Tuning a helical minibinder against a sulfur carrier protein

The target was the molybdopterin synthase sulfur carrier subunit from Pyrodictiaceae, and the binder was a helical protein of 90 residues. All structures and binding changes here are a computer model's predictions rather than laboratory observations.

Target sequence: MAGVRVRLVSLLREAVGGQQELELELGGDGATLGEVLEKLFARHPRLRSLVEELERRGMQVVYLVNGRSASRDTRVGPGDEVVLLPPASGG

Starting design: MSSYDEEALRKIEKAMRILKKLNVKNPEKKKELEKALKRIKRSSKRNSGVANLFLVLIENIREADKKKDEDDIDDLLDIALKSFEKRLNQ

Here is the predicted structure of the unmutated complex.
Amino acid sequence: MAGVRVRLVSLLREAVGGQQELELELGGDGATLGEVLEKLFARHPRLRSLVEELERRGMQVVYLVNGRSASRDTRVGPGDEVVLLPPASGG
Amino acid sequence: MSSYDEEALRKIEKAMRILKKLNVKNPEKKKELEKALKRIKRSSKRNSGVANLFLVLIENIREADKKKDEDDIDDLLDIALKSFEKRLNQ
Repeated sequence: MAGVRVRLVSLLREAVGGQQELELELGGDGATLGEVLEKLFARHPRLRSLVEELERRGMQVVYLVNGRSASRDTRVGPGDEVVLLPPASGG
Repeated sequence: MSSYDEEALRKIEKAMRILKKLNVKNPEKKKELEKALKRIKRSSKRNSGVANLFLVLIENIREADKKKDEDDIDDLLDIALKSFEKRLNQ
């Protein structure tokens, strides 16, 4: 079963060694975005540290699932695409 | 209640103004994205969440343009256009 594709840009991409896209396997046919993020951060601790530092400063990373804004409760399945966008000039 | 519609409109208009000022190497993708924002502005898909998403995307493109990071600019344009297409096809 295909996993979840994760796209990273800008400083987030640097935290994973310049990889623009990663693939994560799900442990079944579905997960929450929060579970996907924990798997991602477990494999990429520098990315975890960066996201946590940004959020500590009130600079929220934006998550997309299949092109739509998502929260950690959003369901994610095989073949889905998750995008992490670094914070910009606030909104 | 009207504050959500006003906020969405304001964010879409801000995103459009930012995009218009950008001199990106791929003017065709820029034109497509400008058309997409105009459609969102006039459609029932104009809500705060959609507007915020596209404003964040456009602001990220602006930041990449400031850094002259052409790979990021192109990637972000693709992400934005894909996000628009996914919303239209749903």

The starting design lay with its third and fourth helices against the target's strands and neighboring loops. Binder L53, L57, L76 and I79 covered a hydrophobic patch formed by target L64, L85, V9 and V83, while binder N60 hydrogen-bonded to the backbone of target P86. Around the rim, binder D69 and D72 formed salt bridges with target R13, binder D75 with target R7, and binder K82 with target E81.

Each candidate added mutations to the best design so far, called the parent. Mutated residues are always the binder's, and the residues they touch are the target's.

1. L57→A + N60→W changed a leucine resting on target L85 and the asparagine bonded to target P86. For this variant, predicted binding deteriorated sharply. The model could not place it with confidence, so there were no new contacts to read. Tryptophan may have been too bulky to replace a small amide, though the shortened leucine could also have contributed.

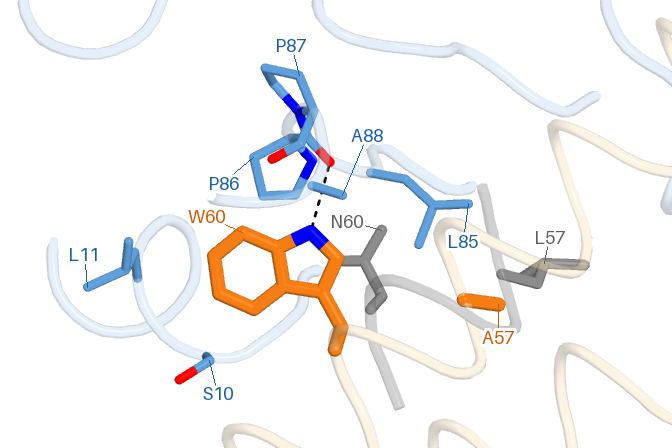
N60→W and L57→A near target L85, P86 and A88, with old side chains in gray, new ones in orange and target residues in blue. In every panel, a dashed line is a polar contact in that particular model; the discussion ignores those that don't recur across predictions.

2. D72→Y + S83→N replaced an aspartate that engaged target R13 and the S10 backbone, and a serine lying against target G67. Taken together, they appeared to strongly disfavor binding in the model. No dependable pose emerged. Both side chains grew, so crowding was a plausible cause, as was the loss of the aspartate's polar contacts.

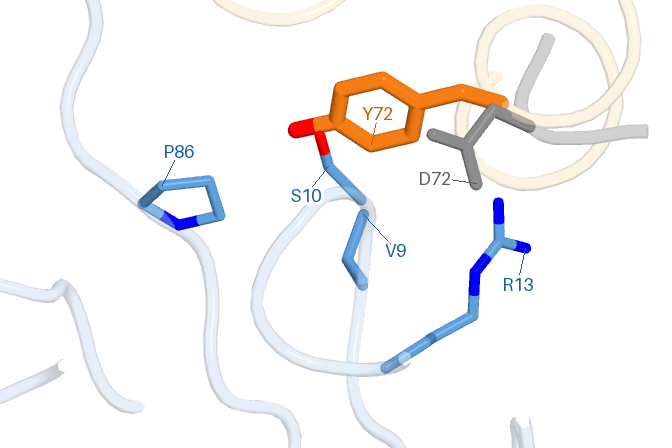
D72→Y beside target V9, S10 and R13.

3. N60→Q + K86→R lengthened the amide at target P86 and replaced a lysine that grazed target N66 and R68. At a quick look, the pair was predicted to hurt binding. Q60 still touched P86 but lost the backbone hydrogen bond, R86 only brushed N66, and binder V56 settled onto target L85 and A88. Glutamine has the same amide as asparagine, so the lost bond suggested that reach mattered as well as chemistry.

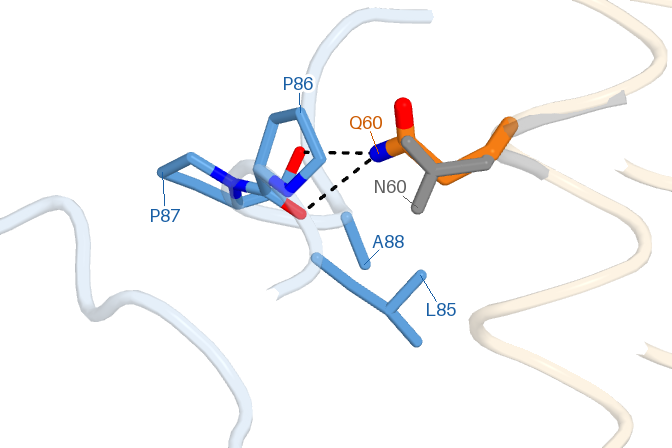
N60→Q beside target L85, P86 and A88.

4. K67→M + D71→N + I79→K altered two residues in faint contact with target S10 and Q20, respectively, and an isoleucine packed against target R7 and V83. The model's reading was that they seemed to hurt binding. The pose was uncertain. I79→K was the natural suspect, since it put a positive charge between a hydrophobic side chain and an arginine.

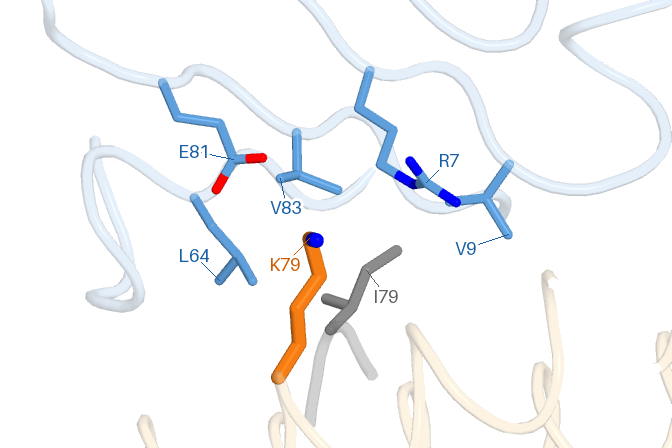
I79→K among target R7, V9, E81 and V83.

5. D72→S + S83→Q revisited the residues facing target S10 and R13 and target G67. The computed verdict was that binding worsened. There was no reliable placement to inspect. Serine could not keep the salt bridge and offered little packing in exchange, while glutamine may have been too large beside G67.

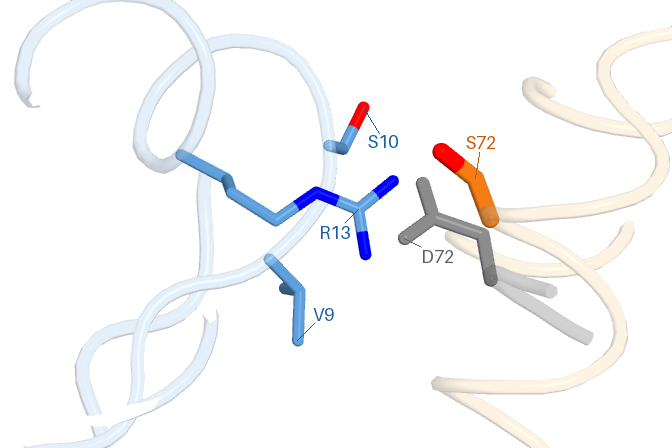
D72→S beside target V9, S10 and R13.

6. G49→V + L53→A + N60→Y + D75→H changed a glycine with no regular partner, the leucine on target L64, the asparagine at target P86 and the aspartate bonded to target R7 and Q20. For this variant, predicted binding fell steeply. It had no convincing pose. With hydrophobic packing, a backbone hydrogen bond and a salt bridge disturbed at once, no single mutation could be blamed.

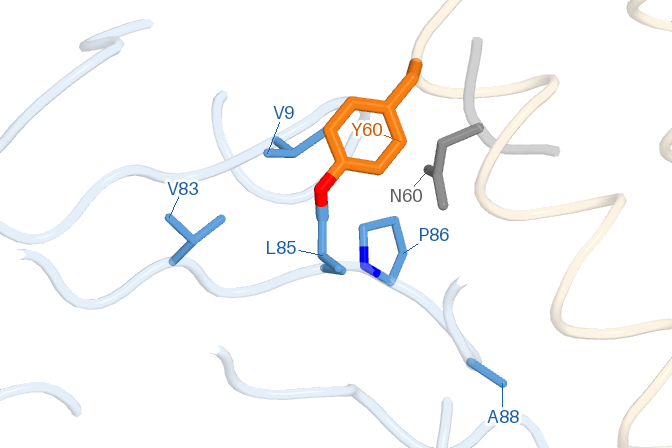
N60→Y near target L85, P86 and A88.

7. K86→R + R87→K swapped two basic residues, the first grazing target N66 and R68, the second lying against R68 despite their like charges. Together they appeared binding-neutral in the model. R86 packed on N66 and hydrogen-bonded to its backbone, but came close to R68's charge, while K87 had no lasting contact. Gains and losses may have cancelled, and the starting design remained the parent.

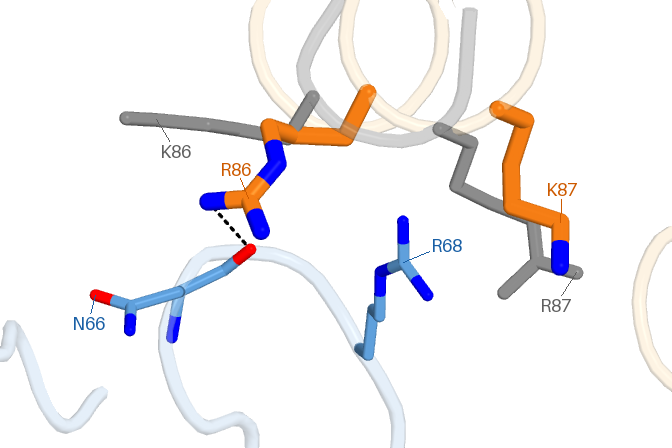
K86→R and R87→K beside target N66 and R68.

8. V56→L + N60→D enlarged a valine that lightly touched target V62 and A88, and made the residue at target P86 acidic. The short reading was that they were predicted to hurt binding badly. The model found no trustworthy pose. Aspartate matches asparagine in size but lacks its hydrogen-bond donor, which would matter if the partner was P86's carbonyl oxygen. The leucine may also have been cramped.

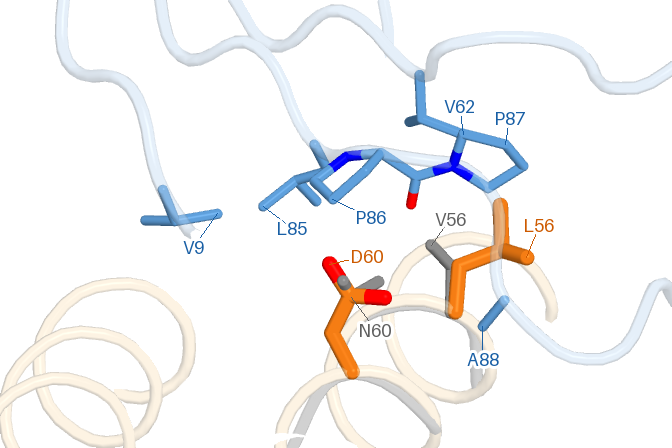
N60→D and V56→L, laid onto the parent's pose, near target V62, L85, P86 and A88.

9. L57→F + N60→F put aromatic rings in place of the residues touching target L85 and P86. By the model's account, they seemed to hurt binding severely. Placement was again unreliable. Phenylalanine could not supply the hydrogen bond, and two rings a helical turn apart may have been more than this surface could accommodate.

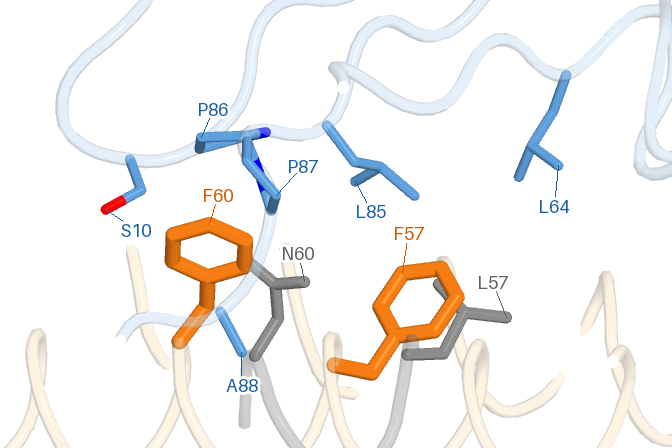
N60→F and L57→F near target L64, L85 and P86.

10. K11→Y + L57→A + E59→N + R87→F changed a lysine away from the interface, the leucine on target L85, a glutamate skimming target A88 to G90, and the arginine on target R68. The predicted verdict was that binding held steady, so the parent stayed. Y11, A57 and F87 made no persistent contacts, while N59 packed on A88 and hydrogen-bonded to the target's S89 backbone. That gain may have offset the losses. L57→A was tolerable in this company, which pointed toward N60→W as the larger problem in candidate 1.

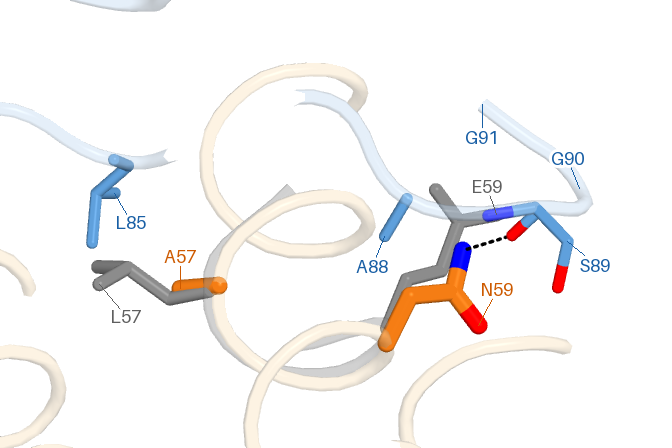
E59→N and L57→A near target L85, A88, S89 and G90.

11. E59→A + N60→S + D72→N + L76→Y reached across both helices, changing residues that touched the target's tail, P86, S10 and R13, and V9, respectively. For this variant, computed binding deteriorated greatly. No clear pose was found. Serine may have been too short to reach P86, asparagine lacked the charge to pair with R13, and tyrosine may have overfilled the space at V9.

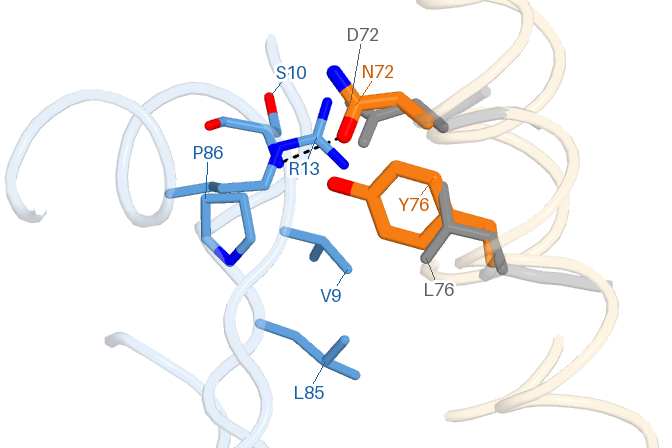
D72→N and L76→Y near target V9, S10, R13 and L85.

12. L53→V + N60→D + D75→E shortened the leucine on target L64, replaced the amide at target P86 and lengthened the acid paired with target R7. As a set, they appeared to disfavor binding in the model. The pose was too doubtful to interpret. N60→D was shared with candidate 8, making the missing donor a reasonable suspect, though it was never tested alone.

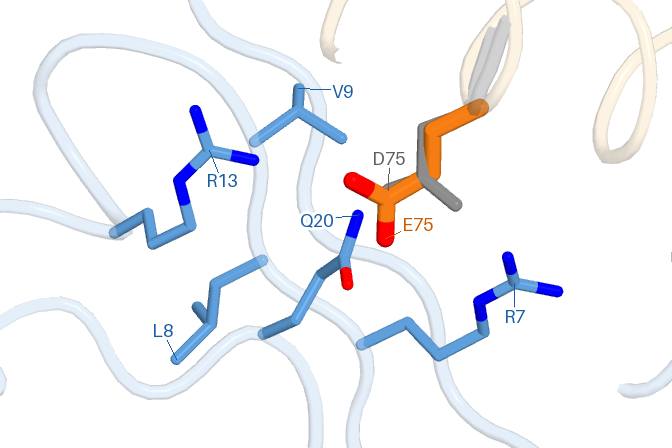
D75→E, laid onto the parent's pose, near target R7, R13 and Q20.

13. L53→M + E59→R + N60→Y changed the leucine on target L64, the glutamate skimming the target's tail and the asparagine at target P86. In brief, they were predicted to hurt binding. The model did not settle on a pose. Small, large, polar and oily replacements for N60 had now all appeared in losing candidates, suggesting a need for asparagine's particular geometry.

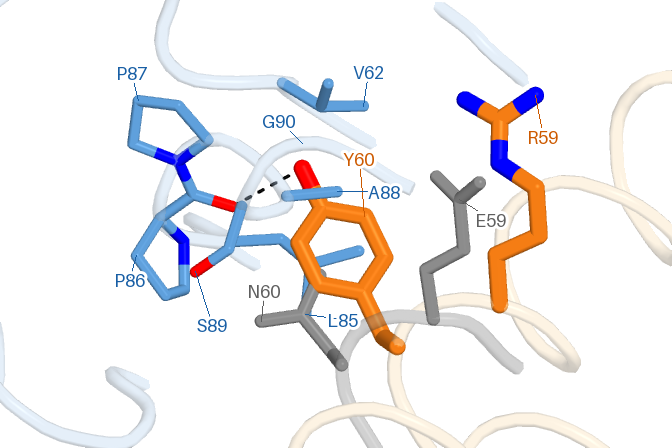
N60→Y and E59→R along target L85 to G90.

14. E59→A + K82→R trimmed the glutamate near target A88 to G90 and replaced the lysine paired with target E81. According to the model, they seemed not to matter for binding, and neither was kept. A59 still brushed A88, R82 preserved the salt bridge while remaining near target R7, and binder D75 added packing against R7. Either basic residue apparently served at position 82.

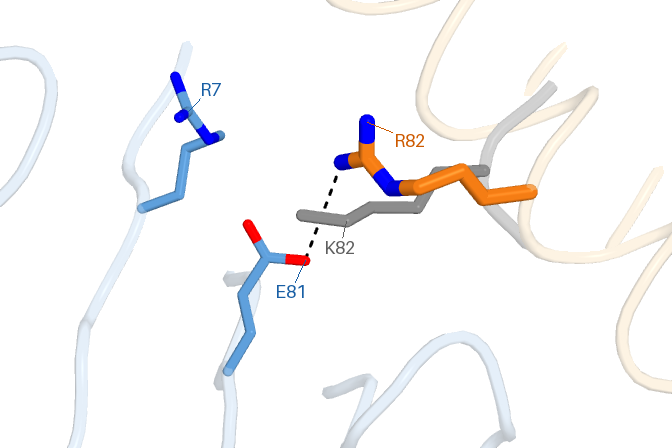
K82→R beside target R7 and E81.

15. R62→K + S83→A changed an arginine that just reached target S89 and the serine against target G67. The computed verdict was that binding improved, and this became the parent. K62 had no regular contact and A83 only grazed G67, so these contacts did not explain the gain. Alanine favors helices and takes little room, which would fit the poorer showing of the candidates carrying N83 and Q83.

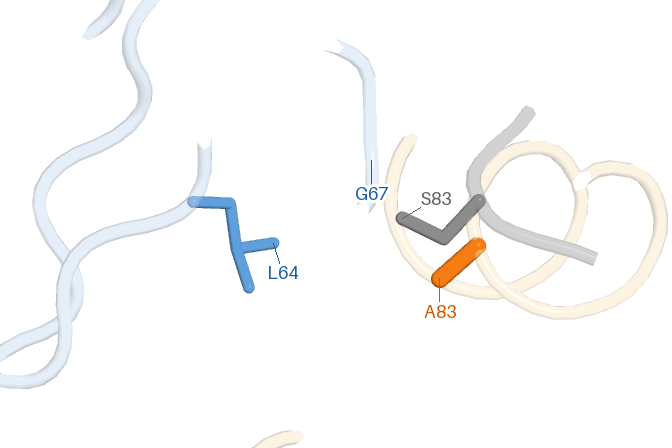
S83→A near target L64 and G67.

16. G49→E + D72→M + K86→A came next. In the new parent, G49 had no steady partner, D72 engaged target V9, S10 and R13, and K86 packed on target N66 while its backbone bonded to target R68. For this variant, predicted binding improved, and all three mutations were carried forward. E49 brushed target S69, M72 packed on V9 and R13, and A86 sat against target G67. Binder K67 also gained a salt bridge to target E14, and binder R87 a hydrogen bond to target S69. An acid at 72 was therefore dispensable here. Flexible, oily methionine may have fitted where rigid tyrosine and short, polar serine and asparagine did not, although none was tried alone.

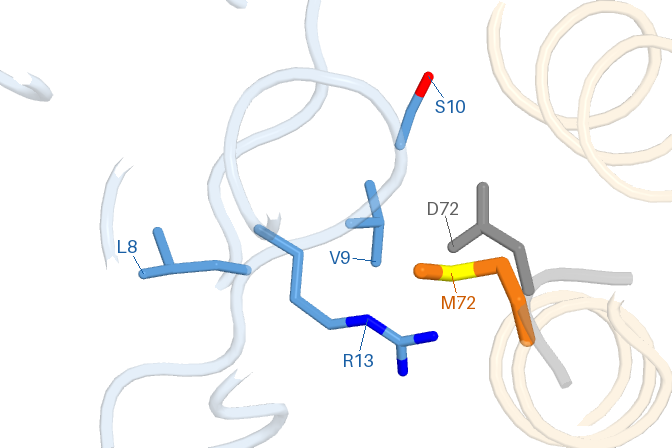
D72→M beside target V9, S10 and R13.

17. E59→S + Q90→D changed residues packed on target A88 and R68, respectively. Together they appeared to favor binding in the model, and both joined the parent. S59 kept the A88 contact, D90 formed a salt bridge with R68, and binder E63 came to rest on target S89. Giving that arginine an acidic partner was the most evident explanation, though the serine may have contributed.

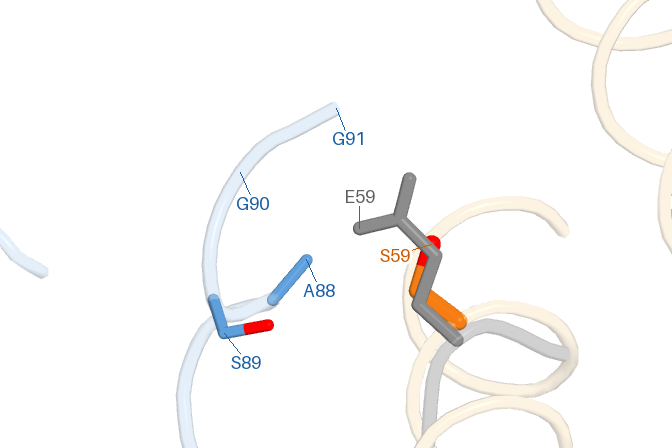
E59→S beside target A88, S89 and G90.

18. N52→H + K67→I + D75→E + L88→K changed two residues without steady contacts (N52 and L88), a lysine now barely reaching target E14, and the aspartate paired with target R7. The quick reading was that they were predicted to help binding, and all four were kept. E75 switched its salt bridge to target R13, H52 grazed target V62, and binder V56 packed on V62. I67 and K88 made no sustained contacts, and binder I79 and K82 were no longer close to R7. The longer acid may have restored the pairing with R13 given up by D72→M. Its presence in candidate 12 suggested that its value depended on the accompanying residues.

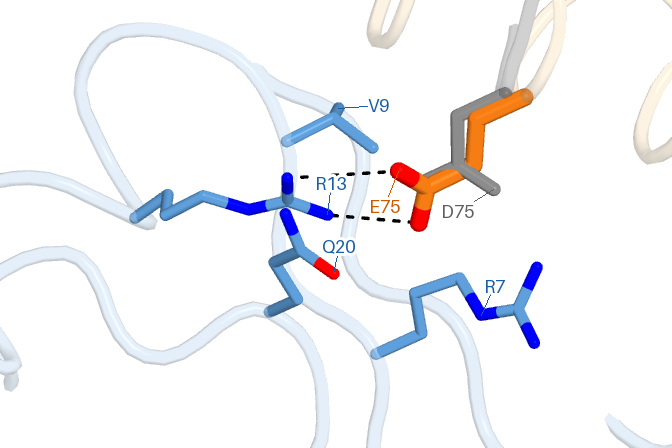
D75→E near target R7, R13 and Q20.

The best design was candidate 18, carrying the mutations from candidates 15 through 18. It had a confidently modelled interface and was predicted to bind far better than the start.

Final design: MSSYDEEALRKIEKAMRILKKLNVKNPEKKKELEKALKRIKRSSKRNSEVAHLFLVLISNIKEADKIKDEDMIDELLDIALKAFEARKND

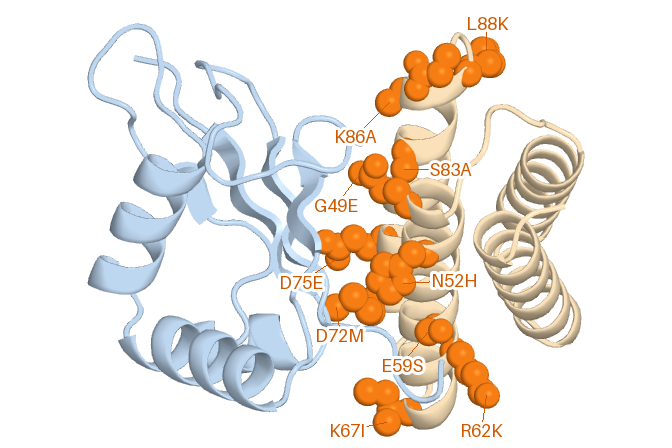
The whole final complex, with the target in pale blue, the binder in pale orange and side chains that differ from the start as orange spheres.

For this target, the predictions favored an aliphatic center with carefully placed polar groups around it. Binder L53, V56, L57, L76 and I79 covered target L64, V62, L85, V9 and V83, and methionine at 72 extended that packing to R13. Asparagine at 60, bonded to the target's P86 backbone, looked like the residue most worth preserving. At the rim, the favored design had acids at binder 75 and 90 for target R13 and R68, a base at 82 for target E81, alanines at 83 and 86 by target G67, and R87 hydrogen-bonding to target G67 and S69. Position 59 tolerated several small residues.

Although the mutations always came in groups, the predictions argued against replacing N60, crowding binder 57, 72 or 76 with aromatic rings, putting a positive charge at 79, or enlarging the side chain at 83.